The starting design is a nanobody modelled against the ends of two helices in its target, a PLD phosphodiesterase domain-containing protein from a Euryarchaeota archaeon. All structures and binding outcomes described here are computed, and none is measured. Residues are numbered sequentially along each chain, not by an antibody scheme.

Target sequence: MGLLLIDNEYLPHLKALIETAKSNIDISTFKAEMTHKPRGTALYNFWLQIIEKLKQGIKVRLLLNWHADRRSVAKTNLYVMQQMKQRGADVRFLRNNRCCHAKFVIVDRKKAIIGSHNLSVRSCHNNFEISYILEDQQAIERLQSVFEHSFYDAQKY

Starting nanobody: QVQLVESGGGLVQAGGSLRLSCAASGSGFSIDAMGWYRQAPGKQREVVATSKVSGKTRYADSVKGRFTISRDNDKNTVDLQMNNLKPEDTADYYCRAFIKPIGEPEQAYWGQGTQVTVSS

Predicted complex (target, then binder):
């Protein structure tokens, strides 16, 4: 069926999923950190893993929300956006009043994790969070379609 | 300022061979990954082959066994030997490199491209 990921179980399983990628990685998240702050090492290494996939020629698409009203989130997300763009990821963000609050990762259009976890130190280590590894093909195909439509209309960074 | 310059493209009949070459010019930088990508008319750009400075290579499934990537770390060049070419290999071929200039963050760079046409 699938696997529930509670709290600090998320990041190790996400990193294992990313390791399997052979063609595509699609990421949607509200908040993304790449930081040397305490307990940030595992998340920093996640982004290094994404960079390695880019160097292997794997296509990476990153959809983040950027709102001027959320200055601290915007600064955090902007740093990740810059780092990923510099290495060839397709990075886009939603403008306007719509919040991109959906948090999921799709690998090779066939495997996905969706849930409450942001790619942030608090979500991966502090907060009460639940995510789920999707194995239902129909659900994954629908999630992929949602990502395609949202990403197509998003603003290029 | 670093530039990537491709050469070796051209017209070839199906079943033929071509060798592409890419050189990174300039100084004051290091290069981790280099590789070849291609874009056919009306298609998205796709990876063909990559080579890490360590020598580790990766190929797209569609070219395995026909294409060979090779790299000269001293000259900062990467070559793509393309054998048993098919009309489906017709595309603009682009060199890419992940380059870290001294005092600057690592970035991905593209060459200007070289055209490969495989006639039936």
């Amino acid at each position: 069926m699938g696997l529930l990921l509670i709290d600090n179980e998320y990041l190790p399983h996400l990193k294992a999923l990313i390791e399997t990628a052979k063609s595509n990685i699609d990421i949607s998240t509200f908040k993304a950190e790449m930081t040397h702050k305490p307990r940030g090492t595992a998340l920093y290494n996640f982004w290094l893993q994404i960079i390695e996939k880019l160097k292997q020629g794997i296509k990476v698409r990153l959809l983040l929300n950027w709102h001027a009203d959320r200055r601290s989130v915007a600064k955090t997300n902007l740093y990740v956006m810059q780092q990923m763009k510099q290495r060839g990821a397709d990075v886009r963000f939603l403008r306007n009043n719509r919040c991109c609050h959906a948090k999921f990762v799709i690998v090779d259009r066939k495997k996905a994790i969706i849930g409450s976890h942001n790619l942030s130190v608090r979500s991966c280590h502090n907060n009460f969070e639940i995510s789920y590894i999707l194995e239902d093909q129909q659900a994954i195909e629908r999630l992929q379609s949602v990502f395609e439509h949202s990403f197509y209309d998003a603003q290029k960074y | 300022q670093v530039q990537l310059v491709e050469s070796g493209g051209g017209l070839v009949q199906a079943g033929g061979s071509l060798r592409l070459s890419c050189a990174a010019s300039g100084s004051g930088f290091s290069i981790d990954a280099m590789g070849w990508y291609r874009q056919a008319p009306g298609k998205q750009r796709e990876v063909v082959a990559t080579s890490k400075v360590s020598g580790k290579t990766r190929y797209a499934d569609s070219v395995k066994g026909r294409f060979t990537i090779s790299r000269d770390n001293d000259k900062n060049t990467v070559d793509l030997q393309m054998n048993n070419l098919k009309p489906e290999d017709t595309a603009d071929y682009y060199c890419r490199a992940f380059i870290k200039p001294i005092g600057e963050p690592e970035q991905a760079y593209w060459g200007q491209g070289t055209q490969v046409t495989v006639s039936s």

On one helix, target Lys55 forms salt bridges with binder Asp32 (CDR1) and Glu106 (CDR3), while binder Ala33 and Phe98 pack against it. In CDR2, Lys52 pairs with target Glu52, and Thr50 and Arg58 rest on target Gln56. CDR3 also covers Gln86 and Arg87 on the other helix. From the framework, Tyr37 and Val47 meet target Gly57, and Gln44 hydrogen-bonds to target Lys59. Each trial replaces binder residues in the parent sequence, the best design so far.

Trial 1 makes the replacement Phe98Leu, and predicted affinity is lower. The parent's ring lies against target Lys55 and Arg87, whereas the variant has no reliable pose. Leucine probably offers these long side chains too little surface.

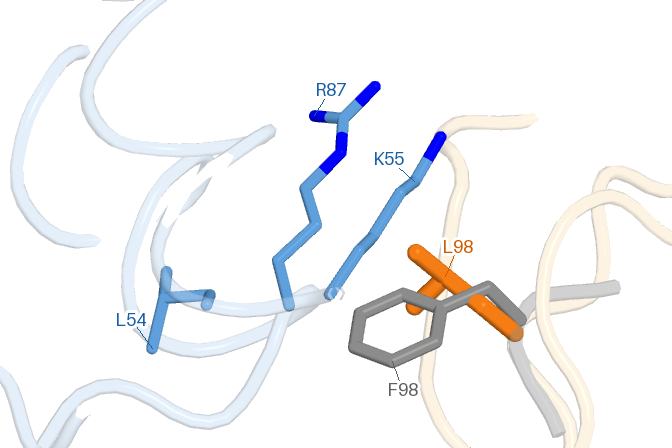
Phe98Leu overlaid on the parent pose near target Leu54, Lys55 and Arg87, with the old side chain gray, the new one orange and target residues blue. Only one of the repeated predictions is pictured each time, with dashes for its possible hydrogen bonds; the text follows the consensus of the predictions, so the two can differ.

In trial 2, Ala33Asp/Arg58Leu is computed to be unfavorable. The parent residues touch target Lys55 and Gln56, respectively, and the variant's placement is uncertain. Aspartate may be costly to bury even beside a lysine, but either replacement could be responsible.

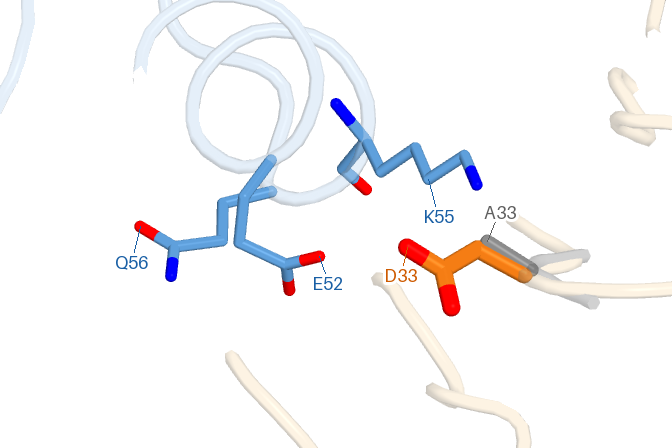
Ala33Asp overlaid on the parent pose near target Glu52, Lys55 and Gln56.

Trial 3, Asp32Asn/Phe98Val/Glu106Gln, is predicted to impair binding. It neutralizes both acidic partners of target Lys55 and shrinks the side chain covering Lys55 and Arg87. No dependable complex emerges, and the three effects cannot be separated.

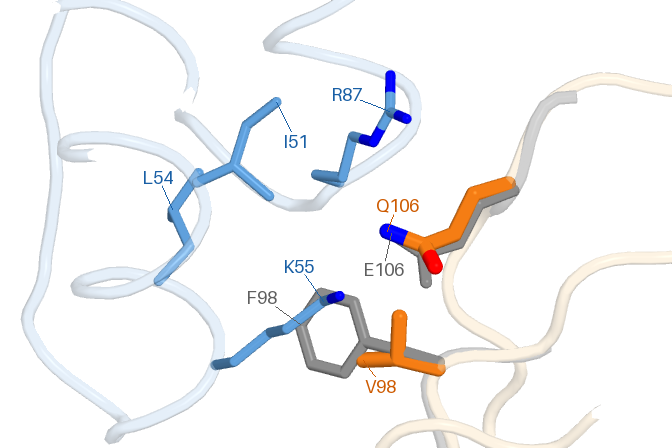
Glu106Gln and Phe98Val overlaid on the parent pose near target Ile51, Leu54, Lys55 and Arg87.

For Pro105His/Ala108Thr in trial 4, the predicted effect is negative. In the parent's CDR3, Pro105 leans on target Gln86, while Ala108 makes a backbone hydrogen bond with Gln86 and touches Arg87. Losing proline's rigidity or adding a hydroxyl might disturb this, though the variant's pose is too uncertain to tell.

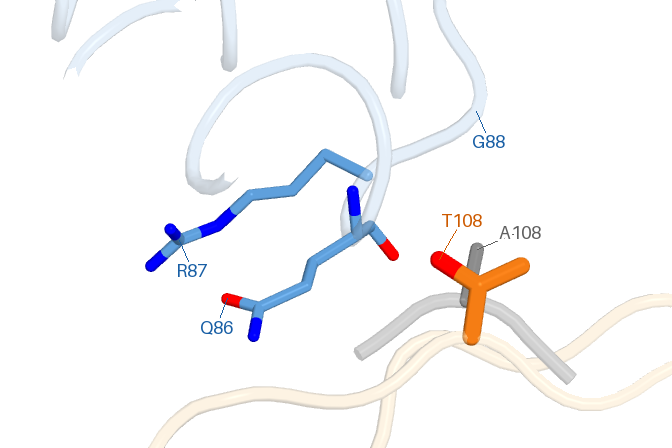
Ala108Thr overlaid on the parent pose near target Gln86, Arg87 and Gly88.

Trial 5 tests Gln107Lys, which lowers predicted affinity. The glutamine rests on target Gln86, and the lysine variant finds no clear position. Added positive charge may be unwelcome near target Arg87.

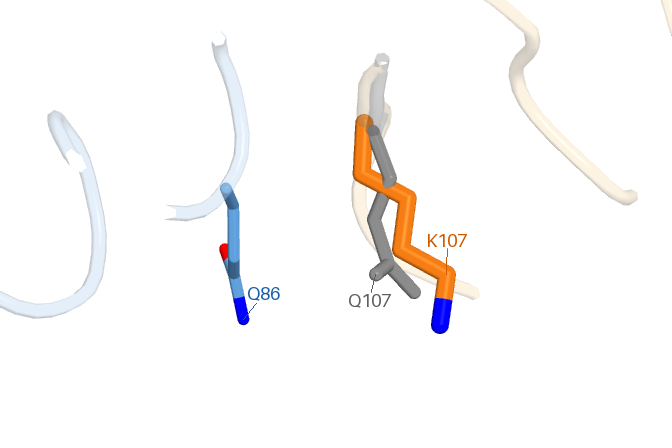
Gln107Lys overlaid on the parent pose near target Gln86.

Asp32Ile/Arg58Trp/Phe98Leu, in trial 6, is computed to be unfavorable. It removes a salt bridge to target Lys55, puts a bulky ring at the Gln56 contact and repeats the leucine of trial 1. With no trustworthy pose, the added replacements show no sign of compensating for that leucine.

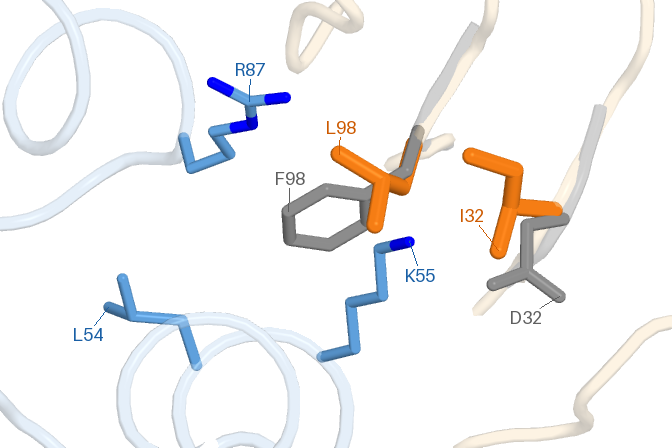
Asp32Ile and Phe98Leu overlaid on the parent pose near target Leu54, Lys55 and Arg87.

Trial 7 combines Thr50Ser/Arg58Asn/Phe98Leu, with a negative predicted effect. Both CDR2 residues resting on target Gln56 become shorter, and the binding mode is unresolved. Since Phe98Leu is unfavorable alone, this says little about the other two.

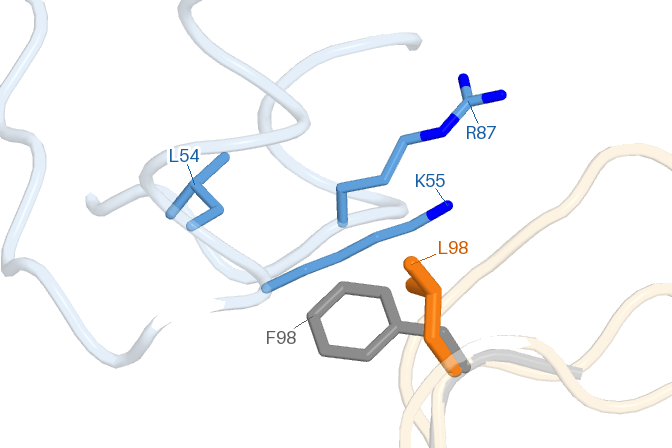
Phe98Leu overlaid on the parent pose near target Leu54, Lys55 and Arg87.

In trial 8, Arg58Pro is predicted to impair binding. Arginine lies against target Gln56, but the proline variant cannot be placed reliably. Proline restricts the backbone and lacks an amide hydrogen, so it may distort this end of CDR2.

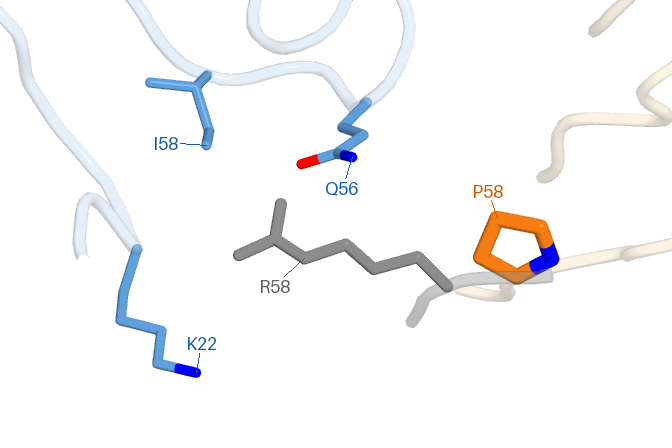
Arg58Pro with target Lys22, Gln56 and Ile58.

With Arg96His/Gln107Asn in trial 9, predicted affinity is lower. In CDR3, Arg96 only grazes target Leu54, Arg87 and Gly88, and Gln107 touches Gln86. The shorter side chains may fall out of reach, although no firm pose confirms this.

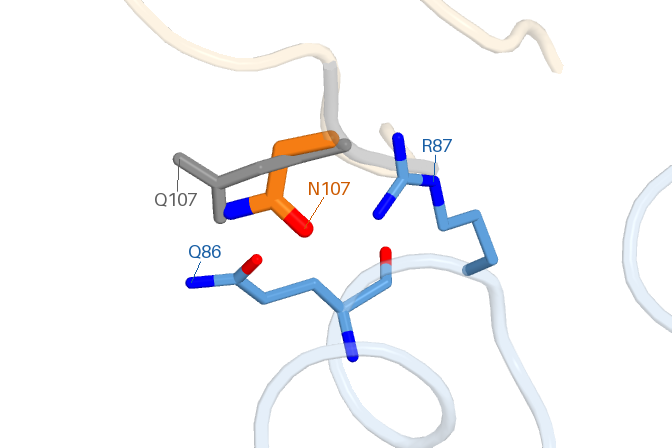
Gln107Asn overlaid on the parent pose near target Gln86 and Arg87.

Trial 10, Asp32Gly, is computed to be unfavorable. Glycine gives up the packing and salt bridge with target Lys55, leaving an ill-defined complex. Aspartate's attraction to Lys55 apparently outweighs its closeness to the like charge of target Glu52, though glycine may also loosen CDR1.

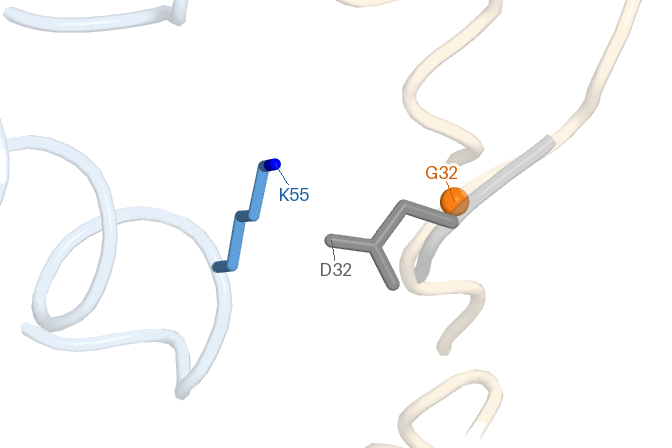
Asp32Gly overlaid on the parent pose near target Lys55.

Trial 11 introduces Arg58Met/Ala108Val, and predicted affinity is much higher. Methionine makes only light contact with target Gln56. Valine keeps the backbone hydrogen bond to target Gln86 and the packing on Arg87, where its larger nonpolar surface may fit better. Elsewhere, binder Arg96 gains hydrogen bonds to the backbone of target Leu54 and Lys55, while binder Tyr37 loses contact with Gly57. Arginine suits the exposed carbonyls at a helix end, so these bonds may contribute. Neither replacement is tested alone, and both enter the parent sequence.

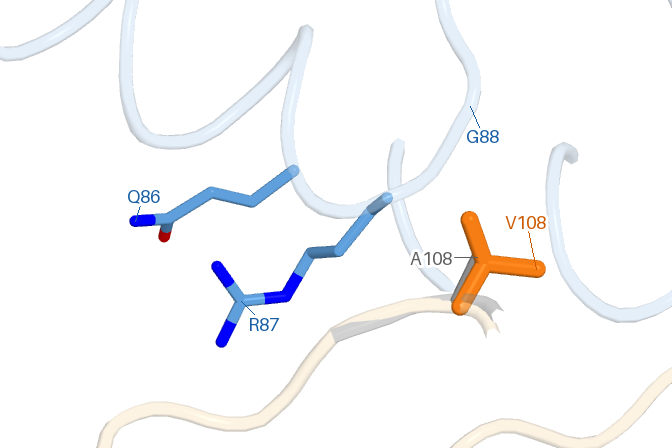
Ala108Val with target Gln86, Arg87 and Gly88.

In trial 12, Lys56His/Glu106Ala has a strongly negative predicted effect. Binder Lys56 in CDR2 merely brushes target Gln56, whereas Glu106 forms salt bridges with both Lys55 and Arg87. The variant has no credible pose, and losing those bridges is the likelier cause.

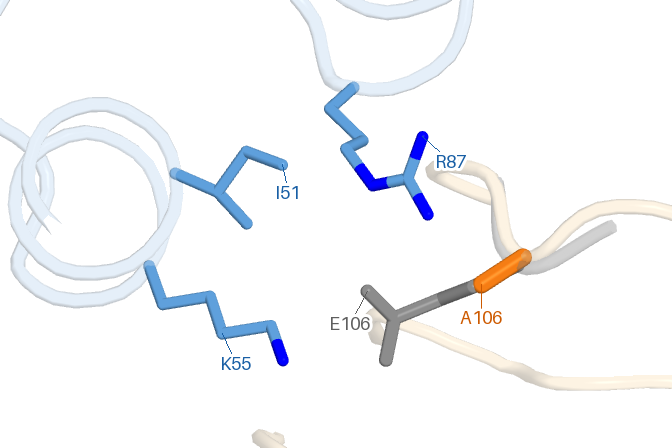
Glu106Ala overlaid on the parent pose near target Ile51, Lys55 and Arg87.

Trial 13, Met58Arg/Gln107Arg, is predicted to impair binding. The restored Arg58 hydrogen-bonds to the backbone of target Lys22 and Gln56, and Arg107 still rests on Gln86, so the contacts do not explain the decline. As in trial 5, positive charge at position 107 is a possible cause.

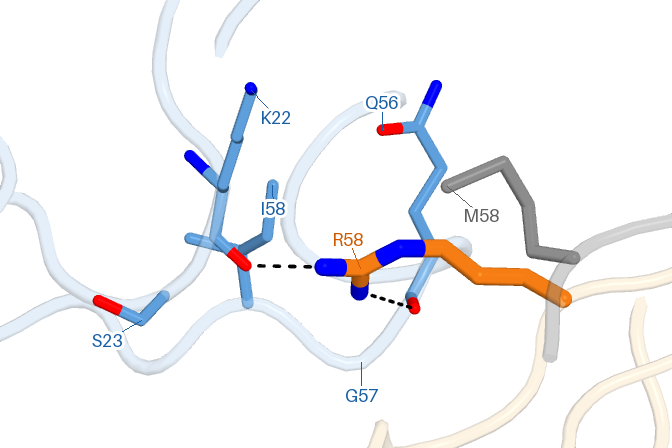
Met58Arg with target Lys22, Ser23, Gln56, Gly57 and Ile58.

For Pro105Asp in trial 14, the predicted effect is positive. Proline scarcely reaches target Gln86 in this parent, while aspartate hydrogen-bonds to target Gln83. The backbone of binder Glu106 also gains a hydrogen bond to Gln86. A short acidic side chain seems to suit this polar helix face, and Asp105 is carried forward.

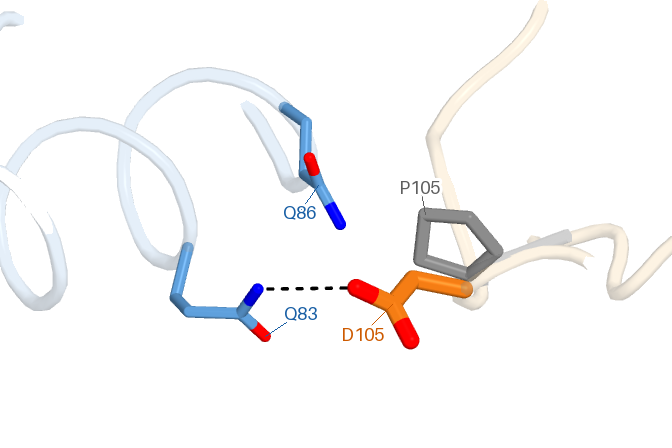
Pro105Asp with target Gln83 and Gln86.

Trial 15 makes Asp105Phe/Glu106Ile, and predicted affinity is far lower. These nonpolar side chains can supply neither the hydrogen bond to target Gln83 nor the salt bridges to Lys55 and Arg87. The variant does not settle into a clear pose, consistent with a need for polar partners here.

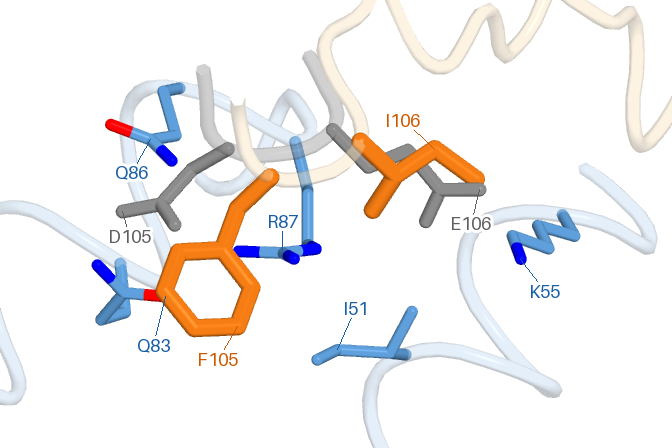
Glu106Ile and Asp105Phe overlaid on the parent pose near target Ile51, Lys55, Gln83, Gln86 and Arg87.

In trial 16, Ala33Val/Met58Arg/Ile102Glu is computed to be favorable. Valine packs on target Lys55 as alanine does, perhaps more fully. Methionine in this parent and arginine in the variant both rest on target Gln56. Position 102 in CDR3 makes no lasting contact with either side chain, and binder Gln107 loses its contact with Gln86. The contacts do not identify the source of the gain, and all three replacements are kept.

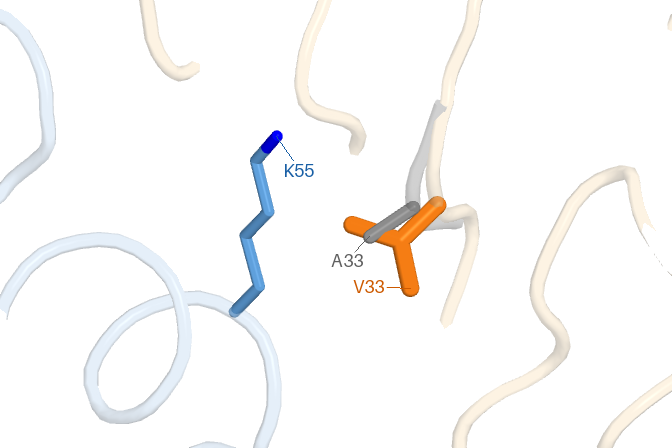
Ala33Val with target Lys55.

Trial 17, Asp32Leu/Thr50Ala, is predicted to impair binding severely. Thr50 only skims target Lys55 and Gln56 in the parent, while Asp32 forms a salt bridge with Lys55. The variant lacks a convincing pose, and in light of trial 10, losing aspartate is the more probable cause.

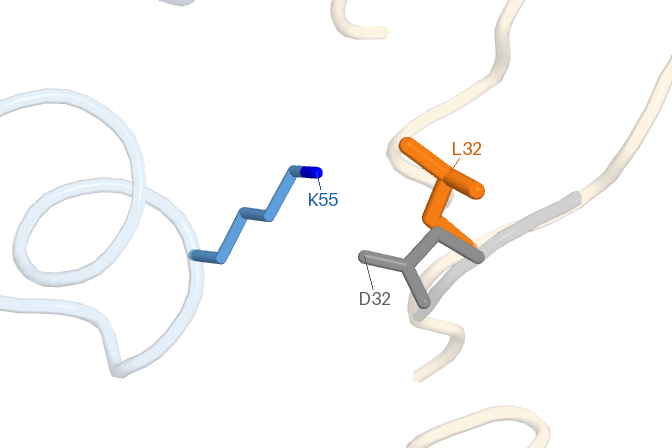
Asp32Leu overlaid on the parent pose near target Lys55.

The best design overall comes from trial 16. It differs from the start by Ala33Val/Ile102Glu/Pro105Asp/Ala108Val, with much higher predicted affinity and a confidently modelled interface that again includes the contact between binder Tyr37 and target Gly57.

Final nanobody: QVQLVESGGGLVQAGGSLRLSCAASGSGFSIDVMGWYRQAPGKQREVVATSKVSGKTRYADSVKGRFTISRDNDKNTVDLQMNNLKPEDTADYYCRAFIKPEGEDEQVYWGQGTQVTVSS

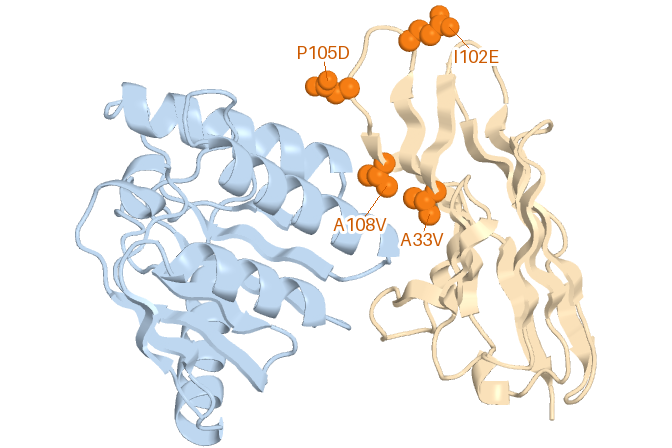
The final complex, with the target pale blue, the binder pale orange and the side chains that differ from the start as orange spheres.

The predictions favor a binder that surrounds target Lys55 and Arg87 with both negative charge and nonpolar surface. Binder Asp32 and Glu106 supply the salt bridges, the aromatic Phe98 covers both residues, and compact valines at 33 and 108 pack against one each. Hydrogen bonds complete the core: binder Arg96 reaches the target backbone at Leu54 and Lys55, Asp105 meets Gln83, and the CDR3 backbone engages Gln86. Around the edge, binder Lys52 pairs with target Glu52, and the framework meets Gly57 and Lys59, although these contacts are never varied. Binder position 58 accommodates a long, flexible arginine or methionine beside target Gln56.

The predictions argue against removing the acids at binder positions 32 and 106, shrinking Phe98, placing proline at 58 or adding positive charge at 107. The evidence is most direct for Asp32Gly, Phe98Leu, Arg58Pro, Gln107Lys and the favorable Pro105Asp, each of which is tested alone.